# Designing a minibinder for spore protease YyaC

The target is spore protease YyaC, or possibly one domain of it: MYLAKVHYKKENVIEILSLILKDIINENTVVICIGTDRAIGDALGPLVGTMLKNSDFKYPVYGTLDNPIHALNIYESFDQIKEKHPNSEFLAIDACLGSINNIGNIQIRKGPILPGKGVGKKLPQIGSHSIVGIVDKVDENNRFSFNNVRLHFILELAETIALSILLST

The starting binder is: SRRRRRREMRRLLIEFMDRMRRRVQRRSPGMSPEDRERYRRAVERILASLRAMLDSDGGFLGFFFN

The two are predicted to dock like this:
Amino acid sequence: MYLAKVHYKKENVIEILSLILKDIINENTVVICIGTDRAIGDALGPLVGTMLKNSDFKYPVYGTLDNPIHALNIYESFDQIKEKHPNSEFLAIDACLGSINNIGNIQIRKGPILPGKGVGKKLPQIGSHSIVGIVDKVDENNRFSFNNVRLHFILELAETIALSILLST
Amino acid sequence: SRRRRRREMRRLLIEFMDRMRRRVQRRSPGMSPEDRERYRRAVERILASLRAMLDSDGGFLGFFFN
Repeated sequence: MYLAKVHYKKENVIEILSLILKDIINENTVVICIGTDRAIGDALGPLVGTMLKNSDFKYPVYGTLDNPIHALNIYESFDQIKEKHPNSEFLAIDACLGSINNIGNIQIRKGPILPGKGVGKKLPQIGSHSIVGIVDKVDENNRFSFNNVRLHFILELAETIALSILLST
Repeated sequence: SRRRRRREMRRLLIEFMDRMRRRVQRRSPGMSPEDRERYRRAVERILASLRAMLDSDGGFLGFFFN
């Protein structure tokens, strides 16, 4: 269920998203940013996390460019985070593929995201809420590369999400 | 080369930061004075984080040179 679905170029996107996030983010919230630094299109989460960690955002943030959370380490990382924050609710942030008409949309959802698939490994559902940015279209190969996703696009998506989170608190 | 590619990415990031400052002007005129100040401060902190990435050796920019 979408609580919001807004294109990052919409003039008042940050105002819209931050108002919704005010009802989600509080002192019991832990932000978990999912992705890798191996491809521009998969760096959305780590970029948001890095921007928040370098800001005055006051709640815990995990998943940065220096310390990413991704499919290979997500079980162990999330188990450790849950042990450290046993009474917290989690807000998950990730890039997602979608239809071509959805590229550039930022979605706030009630419910988790499912990071990764296709490797035969069971992955945890993360978050009571999630924010996803639609970064590219779905195709058979599901690949990200420097040539297919522009750095400027991912940076502006990350900026929009990070500012929305900061202004919500 | 790695150094040339690093300079290209640095330039793109600087251009992005300049566009971010311009967007602040477009996005703030309907806000209360309090919300405008909070928005301005949030943008300054994001710009500071992007500046730190520019100044980092082997960090984010190093990743994208490969």

All structures and binding outcomes here are computational predictions, and none has been measured.

## Step 1: glutamine in place of Ala42

Problem: What does glutamine in place of Ala42, in the binder's second helix, do?

Solution: It gives a poorer predicted binder, so the starting design remains the baseline. Alanine grazes the target's Leu163 and Leu166, whereas the variant cannot be placed reliably. A longer, polar side chain probably fits badly beside these leucines.

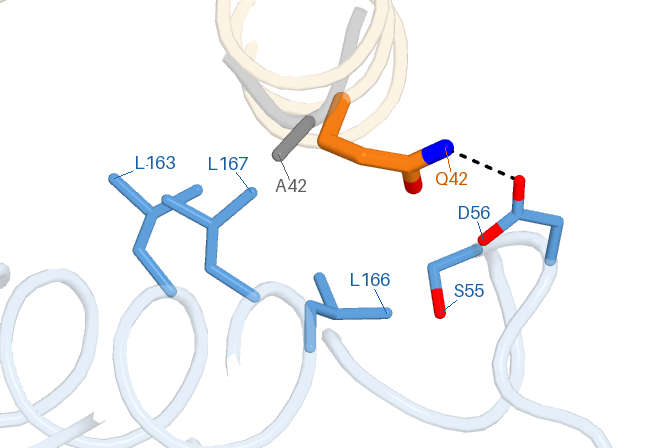
Glutamine in place of Ala42 near the target's Leu163 and Leu166, with the old side chain gray, the new one orange and target residues blue. Here and below, any dashes link polar atoms that lie close in one sampled model; the text follows the consensus of the predictions, so the two can differ.

## Step 2: phenylalanine in place of Leu13, valine in place of Phe64

Problem: How does the binder fare with phenylalanine in place of Leu13, in its first helix, and valine in place of Phe64, in its tail?

Solution: The pair is predicted to be tolerated, and the baseline stays. Phe13 meets the target's Leu155 more fully than leucine does. Phe64 rests against the target's Ala39 and Ile40, while the smaller valine only brushes Asp37, Ile40 and Leu151. Gain and loss may cancel.

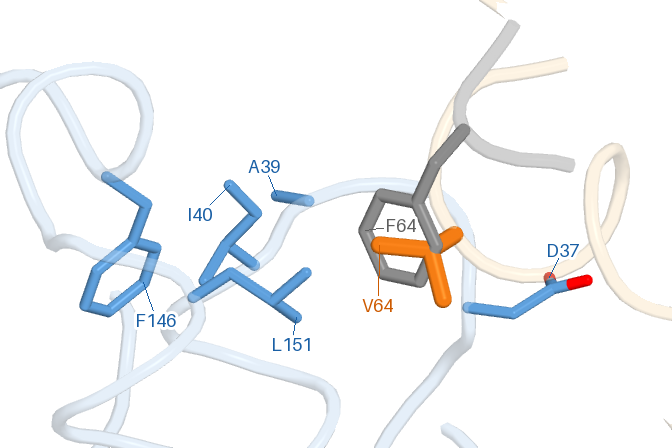
Valine in place of Phe64, with the target's Asp37, Ala39, Ile40 and Leu151.

## Step 3: alanine in place of Arg5, histidine in place of Ile46

Problem: What follows from alanine in place of Arg5, in the binder's first helix, and histidine in place of Ile46, in its second?

Solution: The pair is predicted to be very damaging and is dropped. Arg5 has no lasting contact, Ile46 lies against the target's Met51, and the variant has no trustworthy placement. A polar ring beside methionine is the likelier culprit, though the changes are not separated.

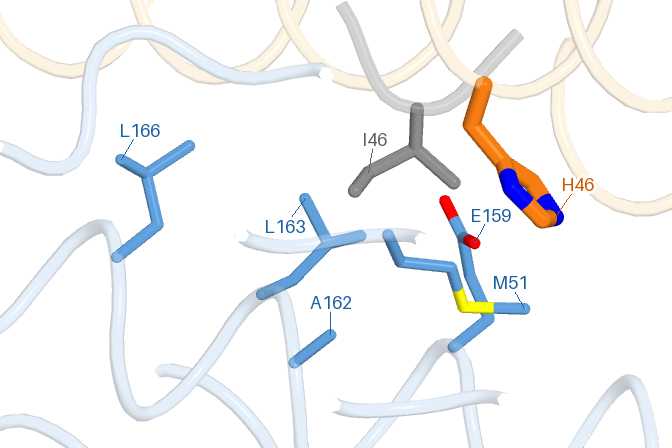
Histidine in place of Ile46, with the target's Met51, Glu159 and Leu163.

## Step 4: tyrosine in place of Arg23, glutamine in place of Met53

Problem: What about tyrosine in place of Arg23, in the binder's first helix, with glutamine in place of Met53, in its second?

Solution: This is a much poorer predicted binder, and the baseline stands. Arg23 forms salt bridges with the target's Glu156 and Glu159, and Met53 lightly touches its Thr50 and Leu65. The variant's position is uncertain. Losing the positive charge could explain this, but the polar glutamine may contribute.

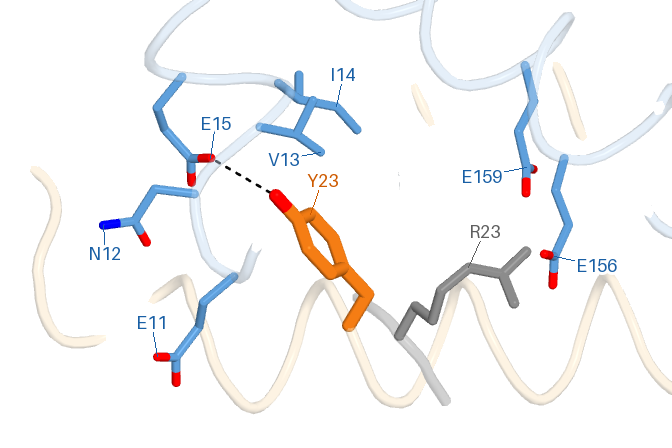
Tyrosine in place of Arg23, with the target's Glu156 and Glu159.

## Step 5: serine in place of Phe16

Problem: How does serine in place of Phe16 affect the binder's first helix?

Solution: The change is predicted to be highly advantageous and sets a new baseline. Phenylalanine presses against the target's Leu155, Glu156 and Glu159, while serine merely skims Leu155. The binder's Leu12 now reaches the target's His152, and its Arg19 loses a hydrogen bond to that histidine. Removing a bulky, greasy ring from beside acidic residues plausibly lets the helix settle better.

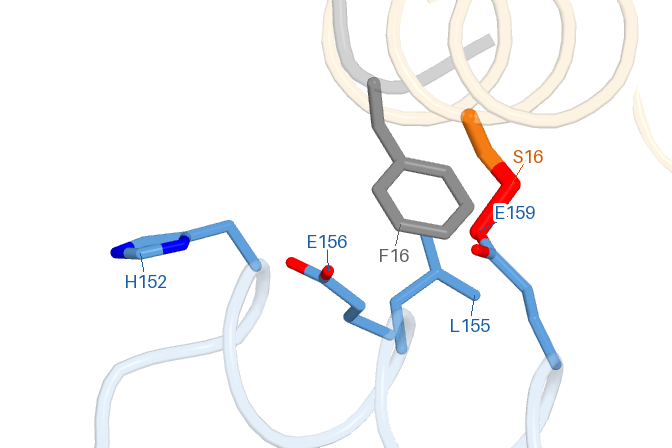
Serine in place of Phe16, with the target's His152, Leu155, Glu156 and Glu159.

## Step 6: valine in place of Ser16, leucine in place of Phe63

Problem: What happens with valine in place of Ser16 and, in the binder's tail, leucine in place of Phe63?

Solution: The result is a far poorer predicted binder, so both are discarded. Valine makes fuller contact with the target's Leu155. Leucine keeps the contact with the target's Asp37 but loses those with Ala43 and Leu65. The binder's Arg19 also approaches the target's like-charged Lys9. Position 16 may dislike hydrophobic bulk, though this step alone cannot assign blame.

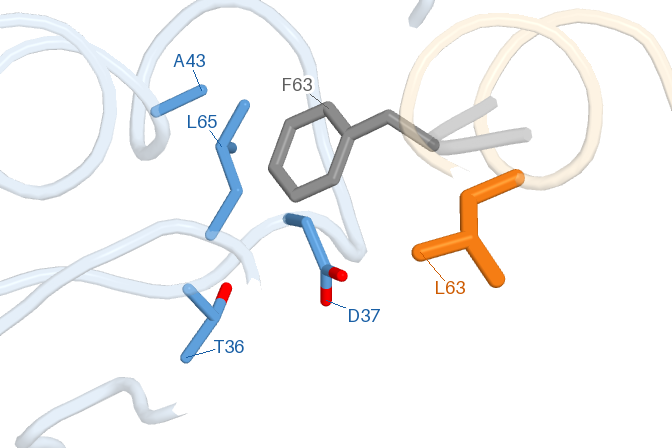
Leucine in place of Phe63, with the target's Asp37, Ala43 and Leu65.

## Step 7: glutamate in place of Asp35, leucine in place of Ile46

Problem: How does the binder's second helix take glutamate in place of Asp35 and leucine in place of Ile46?

Solution: Together they make a better predicted binder, which becomes the baseline. Position 35 has no steady contact either way. Ile46 has none in the previous baseline, but leucine nestles against the target's Met51, Glu159 and Leu163. The binder's Ala42 also gains contact with the target's Leu166. Leucine's shape may suit this largely hydrophobic patch, although neither change is tested alone.

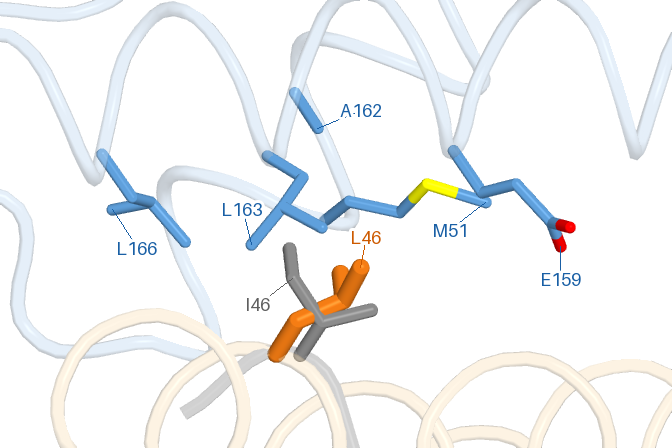
Leucine in place of Ile46, with the target's Met51, Glu159 and Leu163.

## Step 8: asparagine in place of Phe60

Problem: What is the effect of asparagine in place of Phe60, in the binder's tail?

Solution: It is predicted to be tolerated, leaving the baseline as it is. The ring lies against the target's Leu47 and Leu65, while asparagine only grazes Asp66. The contacts do not explain why losing this hydrophobic packing costs so little.

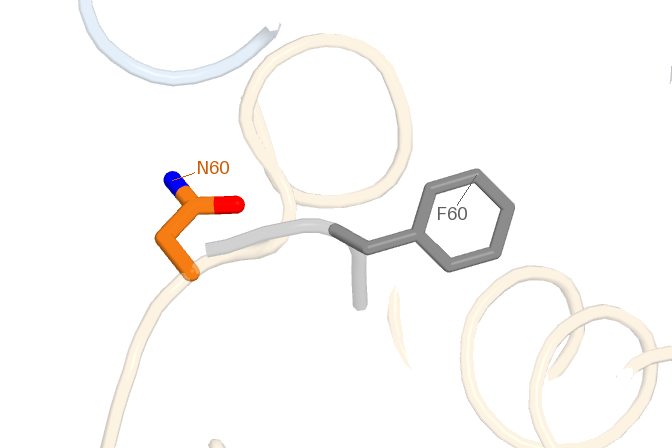
Asparagine in place of Phe60, with the old binder laid onto the new pose and no target residue close enough to draw.

## Step 9: alanine in place of Ser49, leucine in place of Phe63

Problem: What comes of alanine in place of Ser49, in the binder's second helix, with leucine in place of Phe63?

Solution: Predicted binding is about the same, and neither is kept. Alanine loses serine's hydrogen bond to the backbone of the target's Met51 but still fits against Met51, Asn54 and Ser55. Leucine retains contact with the target's Asp37 and Leu65, losing Asp66. A new salt bridge from the binder's Arg45 to the target's Asp56 may compensate.

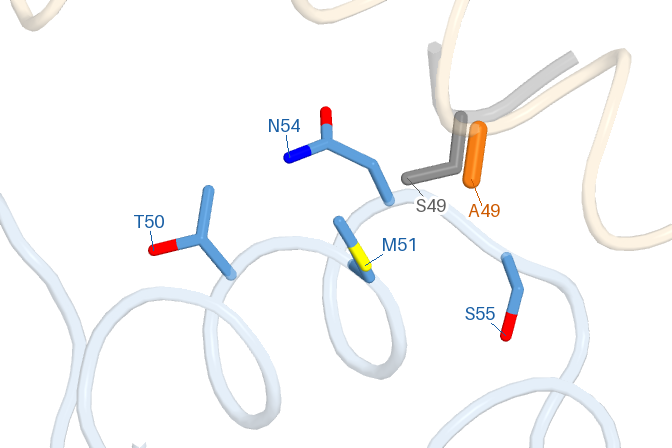
Alanine in place of Ser49, with the target's Met51, Asn54 and Ser55.

## Step 10: proline in place of Met20, leucine in place of Met31

Problem: How does the binder respond to proline in place of Met20, in its first helix, and leucine in place of Met31, in the connecting loop?

Solution: The pair is predicted to be severely damaging and is set aside. Met20 leans on the target's Glu159, Met31 has no regular contact, and the variant has no dependable placement. Proline lacks the backbone hydrogen that a helix needs for bonding, making it the likelier cause.

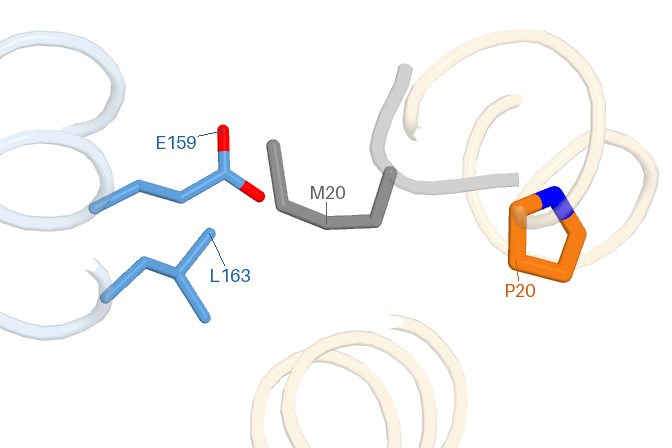
Proline in place of Met20, with the target's Glu159 and Leu163.

## Step 11: tyrosine in place of Met53

Problem: What does tyrosine in place of Met53 do to the binder's second helix?

Solution: It yields a much poorer predicted binder, so methionine stays. Methionine sits against the target's Thr50. Tyrosine instead meets Leu65 and hydrogen-bonds to Asp66, and the binder shifts. Its Leu12 leaves the target's His152, and its Ser16 loses a hydrogen bond that the baseline makes to the target's Glu159. The rigid ring seems to gain local contacts at the expense of the overall fit.

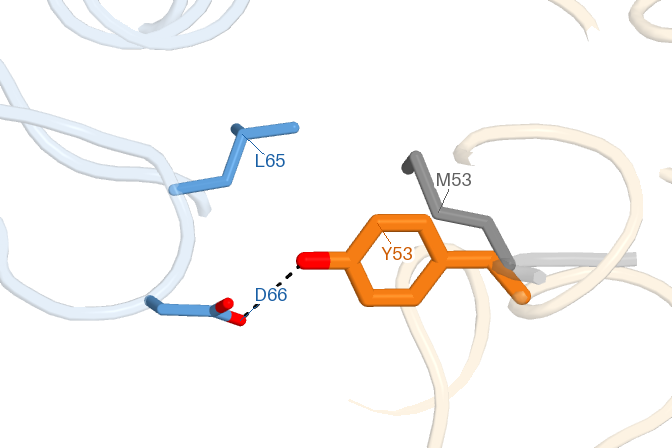
Tyrosine in place of Met53, with the target's Leu65 and Asp66 and the old binder laid onto the new pose.

## Step 12: leucine in place of Phe63

Problem: How does the binder fare with leucine in place of Phe63 alone?

Solution: The change is predicted to be tolerated but is not adopted. Phenylalanine rests on the target's Asp37, Leu65 and Asp66, while leucine just brushes Asp37 and Leu65. The ring thus appears dispensable. This points to Val16 as the trouble in step 6, although the baseline there differs.

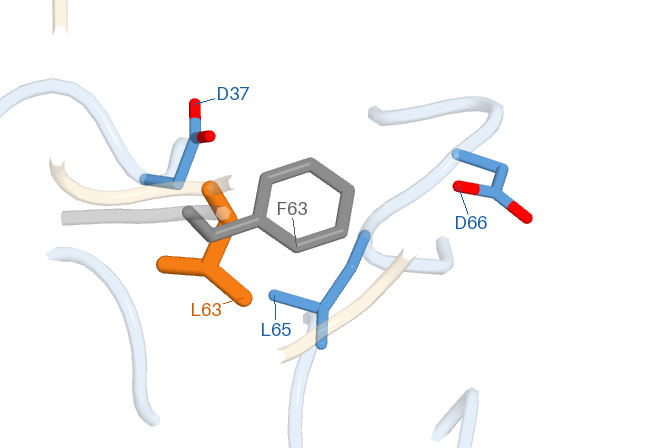
Leucine in place of Phe63, with the target's Asp37, Leu65 and Asp66.

## Step 13: lysine in place of Ala52, proline in place of Gly59

Problem: What about lysine in place of Ala52, in the binder's second helix, and proline in place of Gly59, in its tail?

Solution: Predicted binding hardly moves, and the baseline holds. Lysine keeps alanine's contact with the target's Asn54 and adds a hydrogen bond to its backbone. Position 59 makes no stable contact either way. Hydrogen bonds lost by the binder's Arg45 and Phe64 may offset the gain.

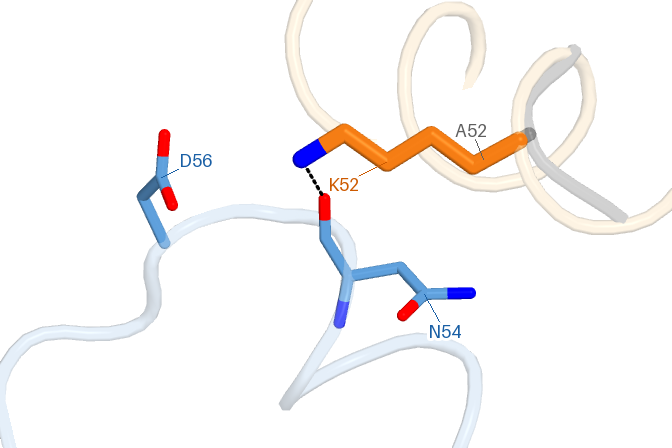
Lysine in place of Ala52, with the target's Asn54 and Asp56.

## Step 14: histidine in place of Arg27

Problem: What happens with histidine in place of Arg27, in the binder's connecting loop?

Solution: The change is predicted to be neutral and is not kept. Neither side chain engages the target steadily, so the charge here probably matters little.

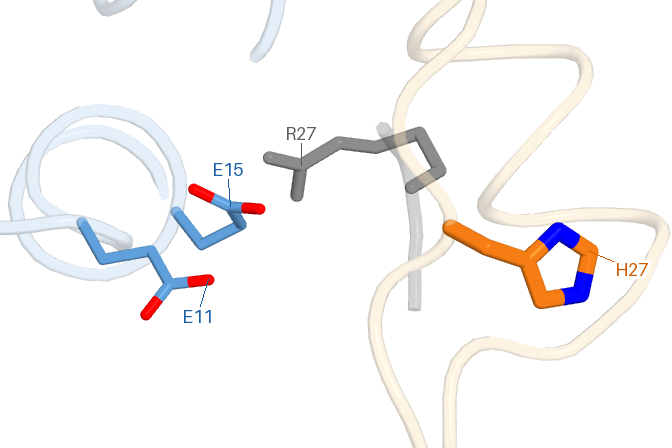
Histidine in place of Arg27, with the target's Glu11 and Glu15.

## Step 15: glutamine in place of Leu13

Problem: How does the binder's first helix take glutamine in place of Leu13?

Solution: This is a far poorer predicted binder, and leucine remains. Leucine only skims the target's Leu155, and glutamine has no steady contact. The binder's Met9 and Leu12 also lose their hold on the target's Leu151 and His152, respectively. Given that phenylalanine is tolerated in step 2, a hydrophobic residue here may help seat the helix or stabilize the binder's fold.

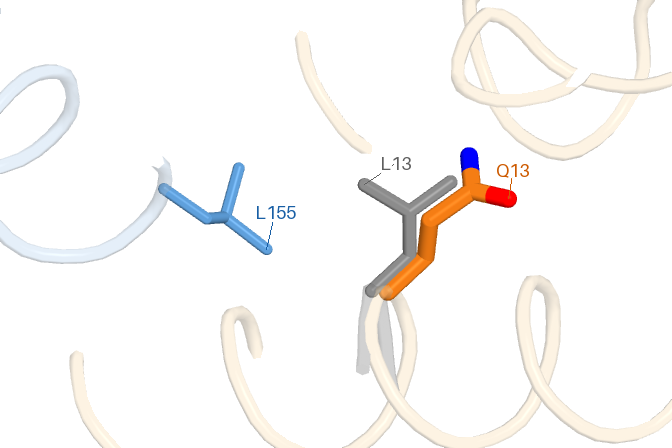
Glutamine in place of Leu13, with the target's Leu155.

## Step 16: glycine in place of Ala48

Problem: What does glycine in place of Ala48 do in the binder's second helix?

Solution: It is predicted to be tolerated, and the baseline is unchanged. Neither residue has a lasting target contact. Glycine tends to loosen helices, but no cost is apparent here.

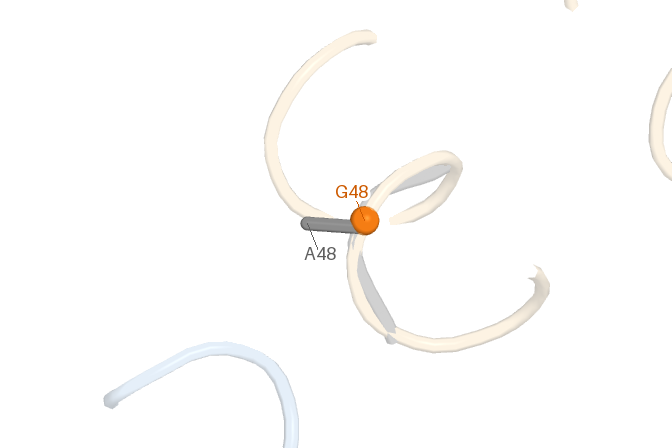
Glycine in place of Ala48, with no target residue close enough to draw.

## Step 17: leucine in place of Arg38

Problem: What follows from leucine in place of Arg38, in the binder's second helix?

Solution: The variant is an equivalent predicted binder and is not carried forward. Arginine touches the target's Leu167 and hydrogen-bonds to its backbone, but lies near the positive Lys22. Leucine only grazes Leu167. Relief of charge repulsion may balance the lost bond.

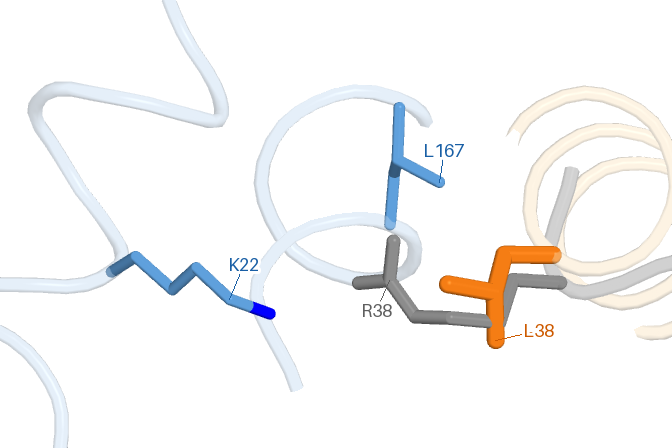
Leucine in place of Arg38, with the target's Lys22 and Leu167.

## Step 18: histidine in place of Met20

Problem: How does histidine in place of Met20 affect the binder's first helix?

Solution: It is predicted to be tolerated, so the baseline stays. Histidine preserves the contact with the target's Glu159 and adds a hydrogen bond, while the binder's Leu46 loses touch with that glutamate. The extra bond brings no evident net gain.

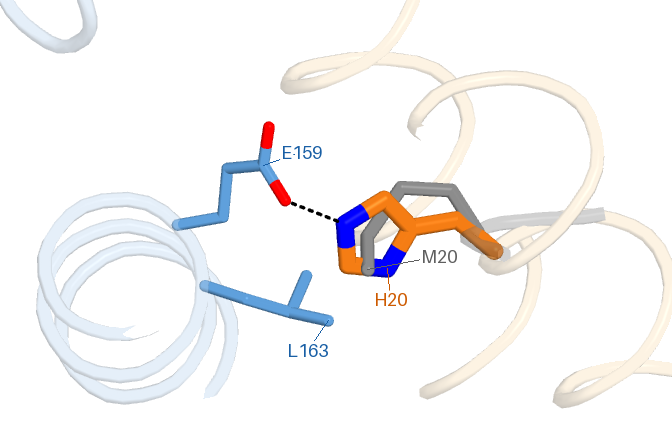
Histidine in place of Met20, with the target's Glu159 and Leu163.

## The resulting design

The best design, from step 7, carries serine in place of Phe16, glutamate in place of Asp35 and leucine in place of Ile46. It is a much better predicted binder than the start, and its interface is modelled with confidence.

Its sequence is: SRRRRRREMRRLLIESMDRMRRRVQRRSPGMSPEERERYRRAVERLLASLRAMLDSDGGFLGFFFN

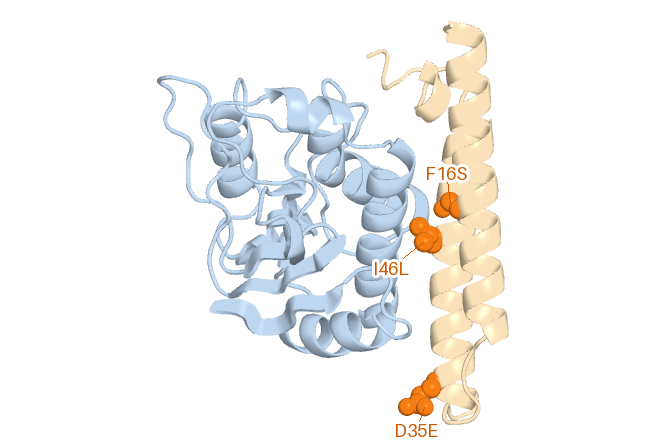
The whole final complex, with the target pale blue, the binder pale orange and the side chains that differ from the start as orange spheres.

## What YyaC wants from a binder

Along the binder's first helix, the predictions favor a small polar residue at position 16, where serine can hydrogen-bond to the target's Glu159. In the best design, the binder's Arg19 forms salt bridges with the target's Glu156 and Glu159, while its Met9 and Leu12 cover the target's Leu151 and His152. Position 13 appears to need a hydrophobic side chain despite its slight contact.

Along the second helix, they favor leucine at 46 against the target's Met51 and Leu163, alanine at 42 beside its Leu166 and Leu167, and methionine at 53 by its Thr50. Serine or alanine serves at 49. The binder's tail lies over the target's Asp37, Leu47 and Leu65, but tolerates losing an aromatic ring at 60 or 63.

The predictions argue against phenylalanine and probably valine at 16, glutamine at 13 or 42, and tyrosine at 53. Proline at 20, histidine at 46, and tyrosine at 23 or glutamine at 53 are also suspect, though each appears only alongside another change. Overall, side chains that let both helices sit well seem to count for more than an extra local contact.